Interviewer: An isoleucine juts from a loop of our target, a DUF4232 domain-containing protein from Micromonosporaceae.

The target sequence is: MGLLLLTACARPDQPGATQPTPGRTASVSAVPSEDVTEAACPPGGLKVTAERGDAAAGYREMSLFLANCGPVTVTVNGRPDIVVLGKDRDVQDIAVVASVHYNPSPHPIVLKPGTRTSAVMSWRNTYDDISKPPVVGVYLSVAATPGVPRQLVKPPSSLDLGSTGRLEVSAWL

The starting design, a 75-residue minibinder, is: DLERRRRLLLDYIREEFGDSISEDSFEEVYDDEFSIENYKGRKIKVVARFLFEHGGKSYLLAEDDDESLIVIELQ

Modelled complex:
């Protein structure tokens, strides 16, 4: 098997996915005010963190955890609302869509104080044109459920989104 | 693990190109190393993994040291 003649390709349409209407908040101007180093429980008692996940063959996973650090039992239902941010906390043009890899329907999750649940993010670090800069997600702006204040999350490693433009997320599991 | 890698790459192909791609059109190549130029003008080493055909075009899937997947349309 010898070397093959190589050609850079333009990024093709993604199979099996429709381009979502922008569900991300393009006009979000609020800077998260919480100091990450203090690790305080946010207002509303639900704290979002990210933990290192799996990586192989361009495929990546990372878990989000939702911990009830407040005194009251809370029920959550749905998916985390995620906006991907760059190194300067600028919004990246990434479509966040429902996971095809972890696809149970959303259902109510009862979170007693001191308990947590999780959701799985997944993406592809794939380049269809390596001559163009990749997208790198350095921070995430996350609302745990609709209507709750957003939290700034710094994942333990950057999201290497390549040229795909898409991040998948499961419902709270 | 070679079997897990094969499965993940097949899953990628089915996601990008549709479920109709059969495993028979998907050929593992020997792990040939070669260099390509990235967006910073730097040569990076990649390893060829799989060859497949779709829509009358041939594609090579290669990985770099960070297990980034690089999709190359062959001429």
């Amino acid at each position: 098997m010898g070397l093959l003649l190589l050609t850079a390709c333009a990024r093709p349409d993604q199979p099996g996915a429709t381009q979502p209407t922008p569900g991300r908040t393009a006009s979000v101007s609020a800077v998260p005010s919480e100091d990450v180093t203090e690790a305080a429980c946010p207002p509303g008692g639900l704290k979002v963190t990210a933990e290192r996940g799996d990586a192989a063959a361009g495929y990546r996973e990372m878990s989000l955890f939702l911990a009830n650090c407040g005194p009251v039992t809370v029920t959550v239902n749905g998916r985390p609302d995620i906006v991907v941010l760059g190194k300067d906390r600028d919004v990246q043009d990434i479509a966040v869509v429902a996971s095809v890899h972890y696809n149970p329907s959303p259902h109510p999750i009862v979170l007693k104080p001191g308990t947590r649940t999780s959701a799985v993010m997944s993406w592809r670090n794939t380049y269809d044109d390596i001559s163009k800069p990749p997208v790198v997600g350095v921070y995430l702006s996350v609302a745990a459920t609709p209507g709750v204040p957003r939290q700034l999350v710094k994942p333990p490693s950057s999201l290497d989104l390549g040229s795909t433009g898409r991040l998948e997320v499961s419902a709270w599991l | 693990d070679l079997e897990r890698r094969r499965r993940l790459l097949l899953d990628y192909i089915r996601e990008e190109f549709g479920d109709s791609i059969s495993e028979d059109s998907f050929e593992e190549v020997y792990d040939d190393e070669f260099s390509i130029e990235n967006y910073k003008g730097r040569k990076i080493k990649v390893v060829a993994r799989f060859l497949f055909e779709h829509g009358g075009k041939s594609y090579l899937l290669a990985e770099d040291d960070d297990e980034s997947l690089i999709v190359i349309e062959l001429q």

How do they meet?

Designer: That isoleucine is the target's Ile130, and the binder's sheet rests against it. The binder's fifth strand pairs with the backbone of the same loop, while its first helix lies across the target's Ala56, Ala57 and Arg124. All the structures and binding outcomes we discuss are computer predictions, not measurements.

Interviewer: Take Leu69→Val. On the binder's fifth strand, Leu69 makes backbone hydrogen bonds with the target's Asn125 and Tyr127 and packs against Thr126. Is this substitution expected to enhance or reduce affinity?

Designer: Expected to enhance it, so this becomes the baseline. Valine keeps those contacts, but the pose shifts: the binder's Glu15 gains a salt bridge to the target's Arg166, and its Glu67 meets Ala56. A compact, beta-branched side chain suits a strand and may let the partners settle together better.

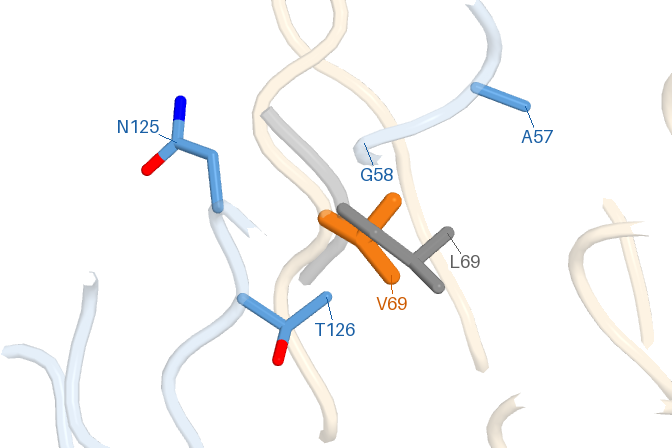
Leu69→Val beside the target's Asn125 and Thr126, with the old side chain gray, the new one orange and target residues blue. Each close-up shows one of several predicted models, with close polar atoms joined by dashes; only those that persist from model to model count as bonds in the text.

Interviewer: Val69 now holds that pairing and touches Thr126. Would Val69→Asn help or hurt the interaction?

Designer: Hurt, by the prediction, and no reliable pose emerges. Asparagine is polar and less inclined to form strands, so it probably supports the pairing poorly.

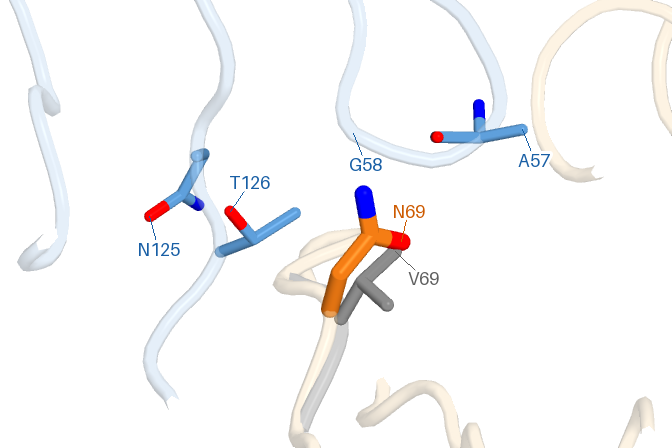
Val69→Asn near the target's Ala57, Asn125 and Thr126.

Interviewer: Rate Val69→Ala, at the same spot against Thr126: helps, hurts, or neutral?

Designer: It's predicted to hurt. The backbone bonds and Thr126 contact survive, but the pose moves. The binder's Ile44 reaches the target's Ile130, while its Glu67 leaves Ala56. Alanine may fill too little space and favor the strand less than valine.

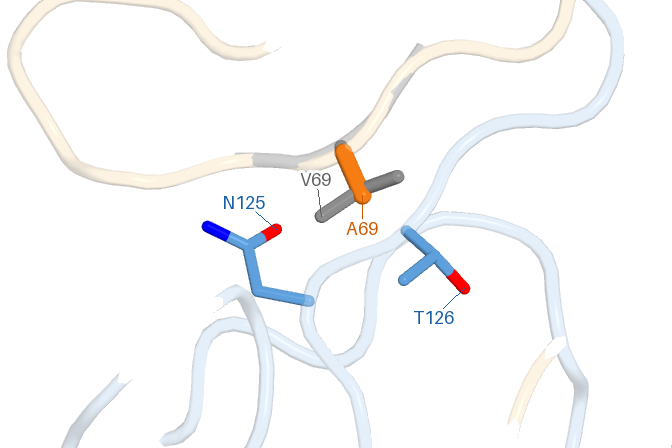
Val69→Ala with the target's Asn125 and Thr126.

Interviewer: Ile36, on the binder's second strand, packs against the target's Ile130. Is the Ile36→Ser variant going to bind worse?

Designer: Yes, far worse in the prediction, with no dependable placement on the target. Small, polar serine presumably can't cover that greasy side chain, and it may weaken the binder's own sheet too.

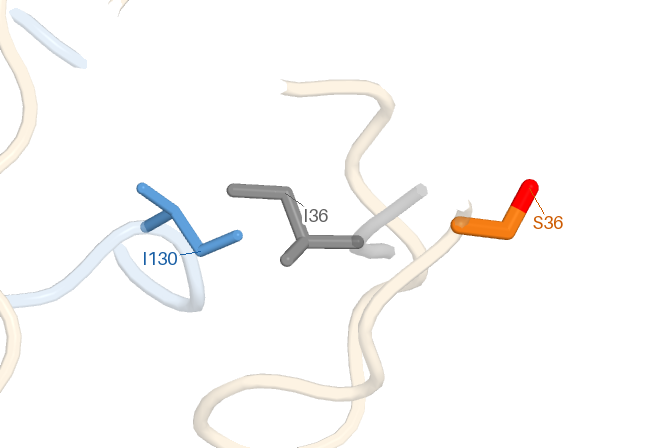
Ile36→Ser and the target's Ile130.

Interviewer: Glu63, on the binder's fourth strand, only grazes the target's Ala57 in the baseline. Is Glu63→Asn expected to raise or lower affinity?

Designer: Expected to lower it sharply, and the complex can't be modelled with confidence. So faint a contact doesn't explain that. Glutamate's length or charge might matter within the binder itself.

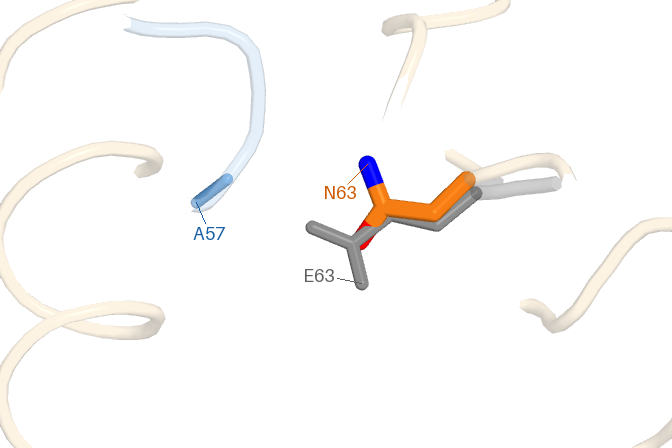
Glu63→Asn near the target's Ala57.

Interviewer: Back to the binder's Val69, paired with Asn125 and Tyr127 and resting on Thr126. Would Val69→Tyr help or hurt?

Designer: Hurt badly, as modelled, leaving no trustworthy pose. The ring is probably too bulky for the space. Taken with leucine, alanine and asparagine, this suggests a snug site that prefers a modest, branched, nonpolar side chain.

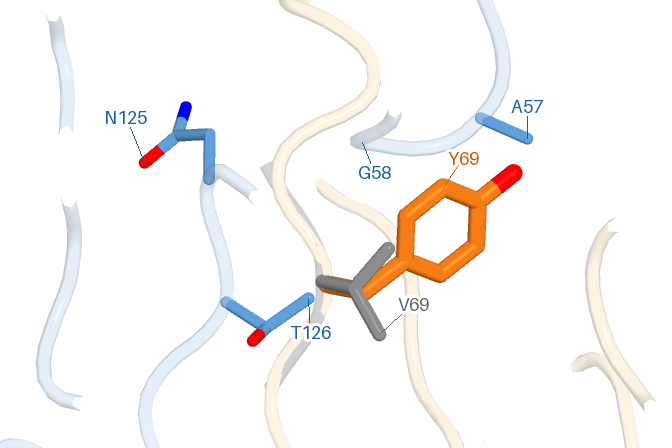
Val69→Tyr among the target's Ala57, Gly58, Asn125 and Thr126.

Interviewer: Leu8, in the binder's first helix, packs against the target's Ala56, Ala57 and Tyr59, and its backbone hydrogen-bonds to Arg124. How do you rate Leu8→Trp?

Designer: It hurts greatly in the prediction, and no convincing complex forms. Leucine seems to fit closely against that small patch, where tryptophan's double ring would likely push the helix away.

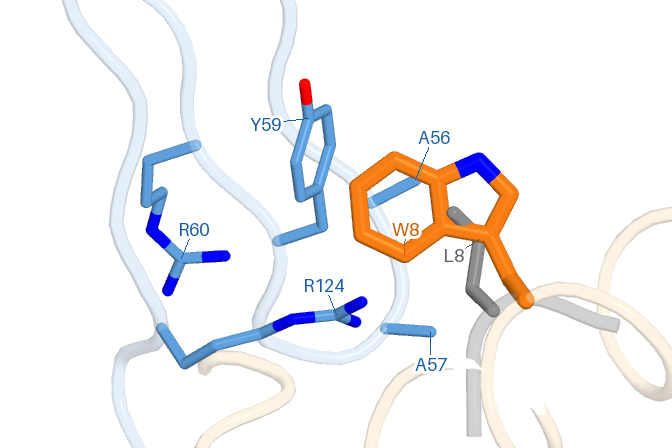
Leu8→Trp with the target's Ala56, Ala57, Tyr59 and Arg124.

Interviewer: Glu16, on the same helix, forms a salt bridge with the target's Arg166. Is the Glu16→Asp variant going to bind worse?

Designer: Yes, it's predicted to. Aspartate makes no lasting contact with the target, and the binder's Glu67 loses touch with Ala56. The charge is unchanged, so the likely trouble is reach: the side chain is one carbon shorter.

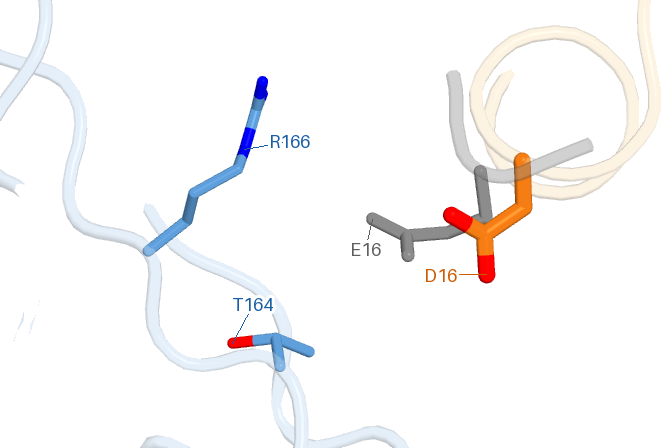
Glu16→Asp near the target's Thr164 and Arg166.

Interviewer: Asp11, also on that helix, just brushes the target's Arg124. Is Asp11→Glu expected to enhance or reduce affinity?

Designer: Expected to enhance it, and the baseline now carries Glu11 alongside Val69. Glutamate forms a salt bridge with Arg124, and both hydrogen-bonds to and packs against the target's His101. The extra carbon apparently brings the acid within range of both. Glutamate also tends to suit helices better.

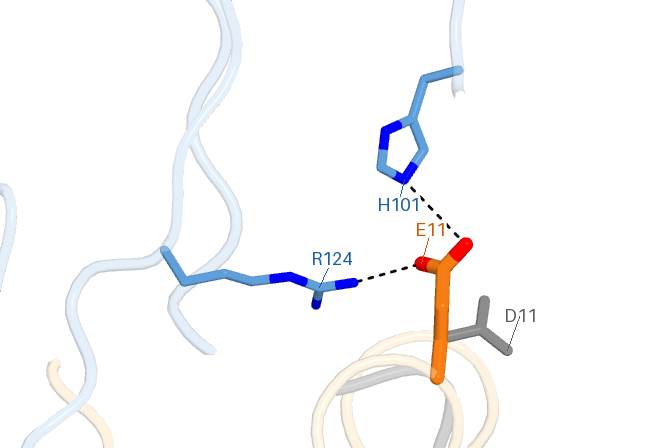
Asp11→Glu with the target's His101 and Arg124.

Interviewer: The binder's Glu15 makes salt bridges with the target's Arg124 and Arg166, but sits close to the like charge of Glu168. Would Glu15→Leu help or hurt?

Designer: Hurt, the prediction says. Leucine finds no stable partner on the target, though the binder's Ile44 picks up a contact with Ile130. Pairing with the arginines seems worth more than escaping the nearby acid.

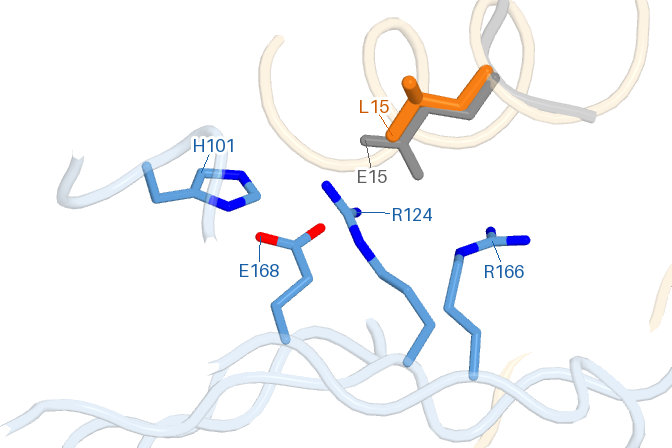
Glu15→Leu near the target's Arg124, Arg166 and Glu168.

Interviewer: Return to the binder's Leu8, against Ala56, Ala57 and Tyr59. Rate Leu8→Phe: helps, hurts, or neutral?

Designer: Predicted to hurt severely, with the pose left uncertain. Phenylalanine is smaller than tryptophan but fares similarly, so being hydrophobic isn't enough. A broad, rigid ring probably can't fit where leucine does.

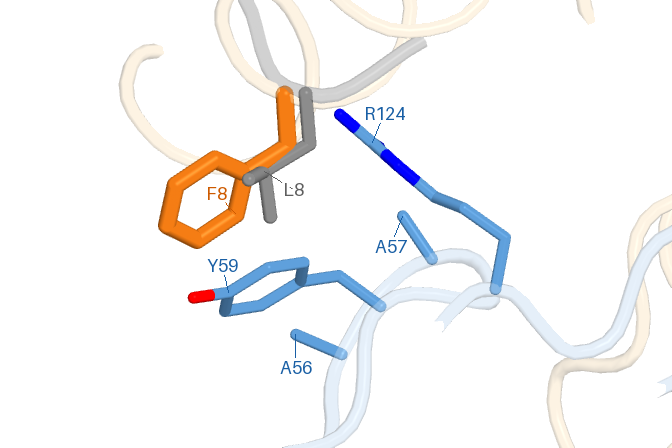
Leu8→Phe beside the target's Ala56, Ala57, Tyr59 and Arg124.

Interviewer: The binder's Tyr12, in the first helix, packs against the target's Arg124 and Thr126 and hydrogen-bonds to Thr126. Is the Tyr12→His variant going to bind worse?

Designer: Yes, much worse as computed. Histidine keeps the Arg124 packing and the Thr126 bond, touches Gly58, and bonds to Ala57's backbone. But earlier in the helix, the binder's Arg4 loses Asp54, Arg5 loses Ala57, and Leu8 loses Ala56. Tyrosine's larger ring may be what seats the whole helix, and new local contacts don't compensate.

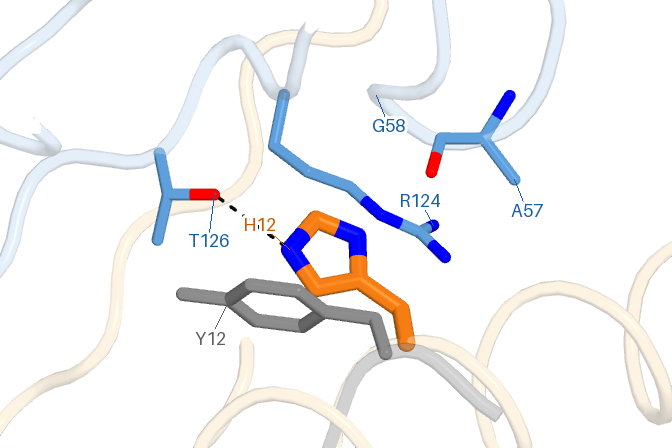
Tyr12→His among the target's Ala57, Gly58, Arg124 and Thr126.

Interviewer: Leu9, on that helix too, packs against the target's Ala57. Is Leu9→Met expected to raise or lower affinity?

Designer: Expected to raise it, so Met9 joins Glu11 and Val69 in the baseline. Methionine touches the same Ala57, so the contacts don't show why. Its flexible, unbranched chain may simply mold to the surface better.

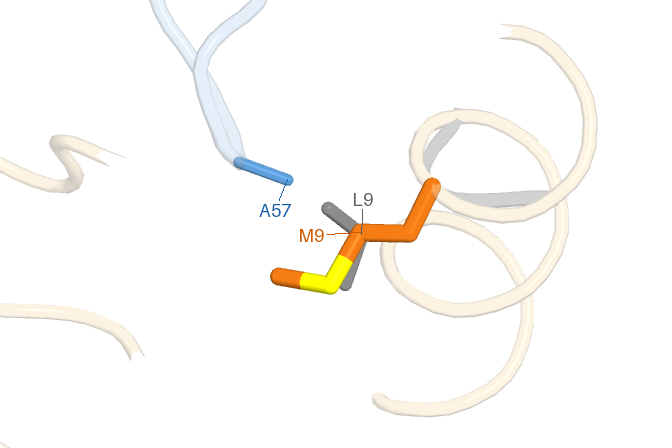
Leu9→Met against the target's Ala57.

Interviewer: The binder's Glu63 now lightly touches the target's Ala57 and Gly58. Would Glu63→Trp help or hurt?

Designer: Hurt, in the prediction. Tryptophan does pack against Ala57, and so does the binder's Glu67, but its Ser68 comes off the target's Tyr127. The bulk may disturb the neighboring strand. Since asparagine also fares poorly, glutamate may have a role that its target contacts don't reveal.

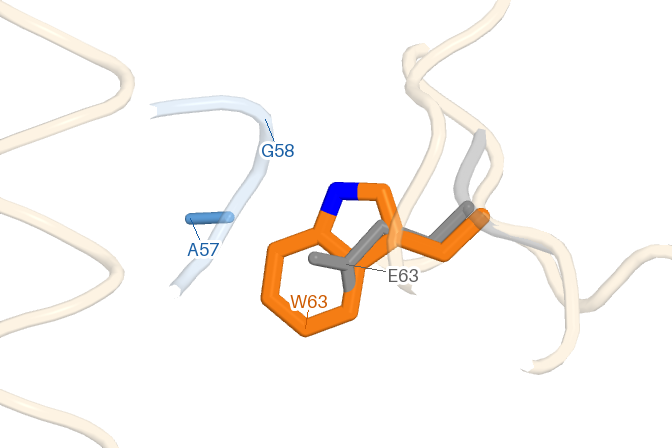
Glu63→Trp beside the target's Ala57 and Gly58.

Interviewer: The binder's Glu11 has its salt bridge to Arg124, plus a hydrogen bond and packing with His101. How do you rate Glu11→Met?

Designer: It hurts a great deal, as modelled. Methionine still lies against His101, but both polar links disappear, and a new backbone bond from the binder's Glu67 to the target's Arg60 doesn't make up for them. Aspartate offers charge without the length, methionine length without the charge, and the position appears to need both.

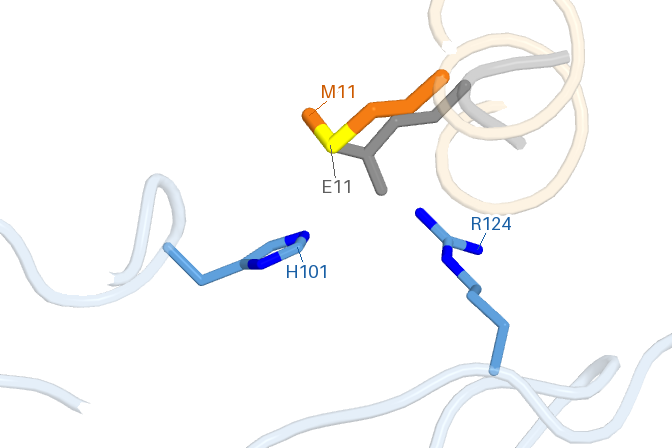
Glu11→Met with the target's His101 and Arg124.

Interviewer: Asp66, in the loop before the binder's fifth strand, hydrogen-bonds through its backbone to the target's Arg60. Is the Asp66→Asn variant going to bind worse?

Designer: No, about equally in the prediction, and the baseline keeps aspartate. Asparagine makes the same backbone bond, which is probably why losing the charge matters little.

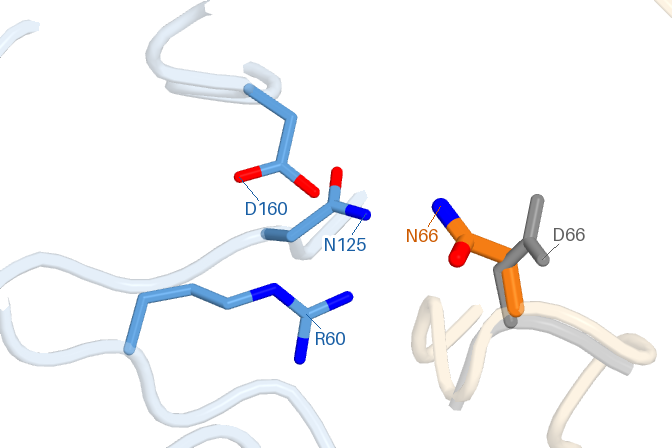
Asp66→Asn near the target's Arg60, Asn125 and Asp160.

Interviewer: Arg4, near the start of the binder's helix, forms a salt bridge with the target's Asp54. Is Arg4→Leu expected to enhance or reduce affinity?

Designer: Expected to do neither, so arginine stays. The bridge goes, and leucine only skims the target's Ala56. A salt bridge at the rim, probably exposed to water, may contribute little.

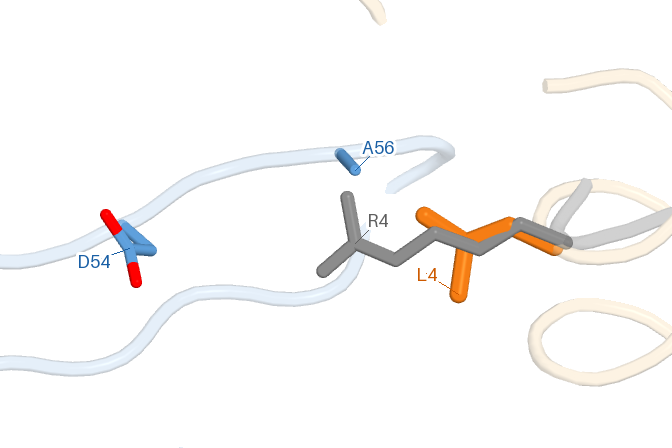
Arg4→Leu near the target's Asp54 and Ala56.

Interviewer: Consider the binder's Tyr12 again, lying on Arg124 and Thr126 and bonded to the latter. Would Tyr12→Lys help or hurt?

Designer: Hurt heavily, by the prediction, with no credible pose. Lysine removes the ring and puts a positive charge near Arg124. Together with histidine, it suggests that this spot needs tyrosine's broad, uncharged surface.

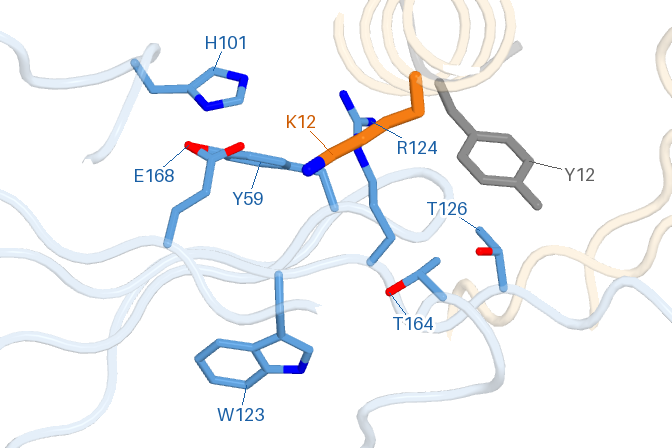
Tyr12→Lys surrounded by the target's Tyr59, His101, Arg124 and Thr126.

Interviewer: Which design comes out best overall?

Designer: The one combining Leu69→Val, Asp11→Glu and Leu9→Met. It is predicted to bind far better than the starting design, and its interface is modelled with confidence.

Its sequence is: DLERRRRLMLEYIREEFGDSISEDSFEEVYDDEFSIENYKGRKIKVVARFLFEHGGKSYLLAEDDDESVIVIELQ

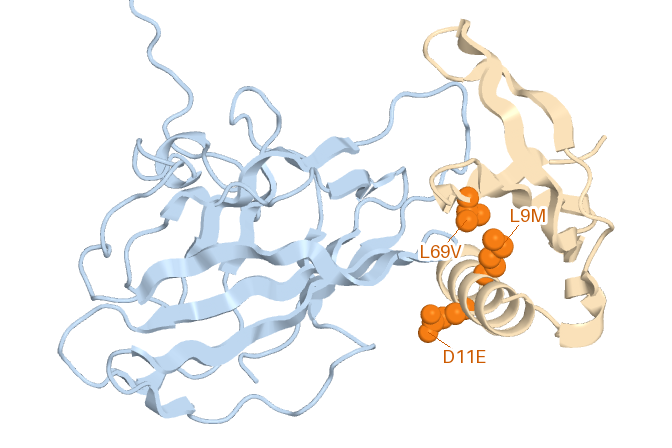
The whole final complex, with the target pale blue, the binder pale orange and the side chains that differ from the start as orange spheres.

Interviewer: So what does this target want from a binder?

Designer: The predictions favor a strand that pairs with the target's Asn125 and Tyr127, with compact, branched valine at binder position 69. They favor nonpolar cover for the target's Ile130, notably from Ile36. The binder's Tyr39 and Ile70 also contact that loop, though no trial tests them.

On the helix, they favor leucine at 8 and methionine at 9 against the patch around the target's Ala57, and tyrosine at 12 over Arg124 and Thr126. Glutamates at 11, 15 and 16 supply both the charge and the reach for the target's Arg124 and Arg166, with Glu11 also engaging His101. Glu63 is best kept, for unclear reasons, while positions 4 and 66 tolerate the substitutions tried.

The things to avoid, going by the predictions, are aromatic rings at 8 or 69, a tiny or polar residue at 69, serine at 36, histidine or lysine at 12, and shortening or neutralizing the acids that face the target's arginines from the helix.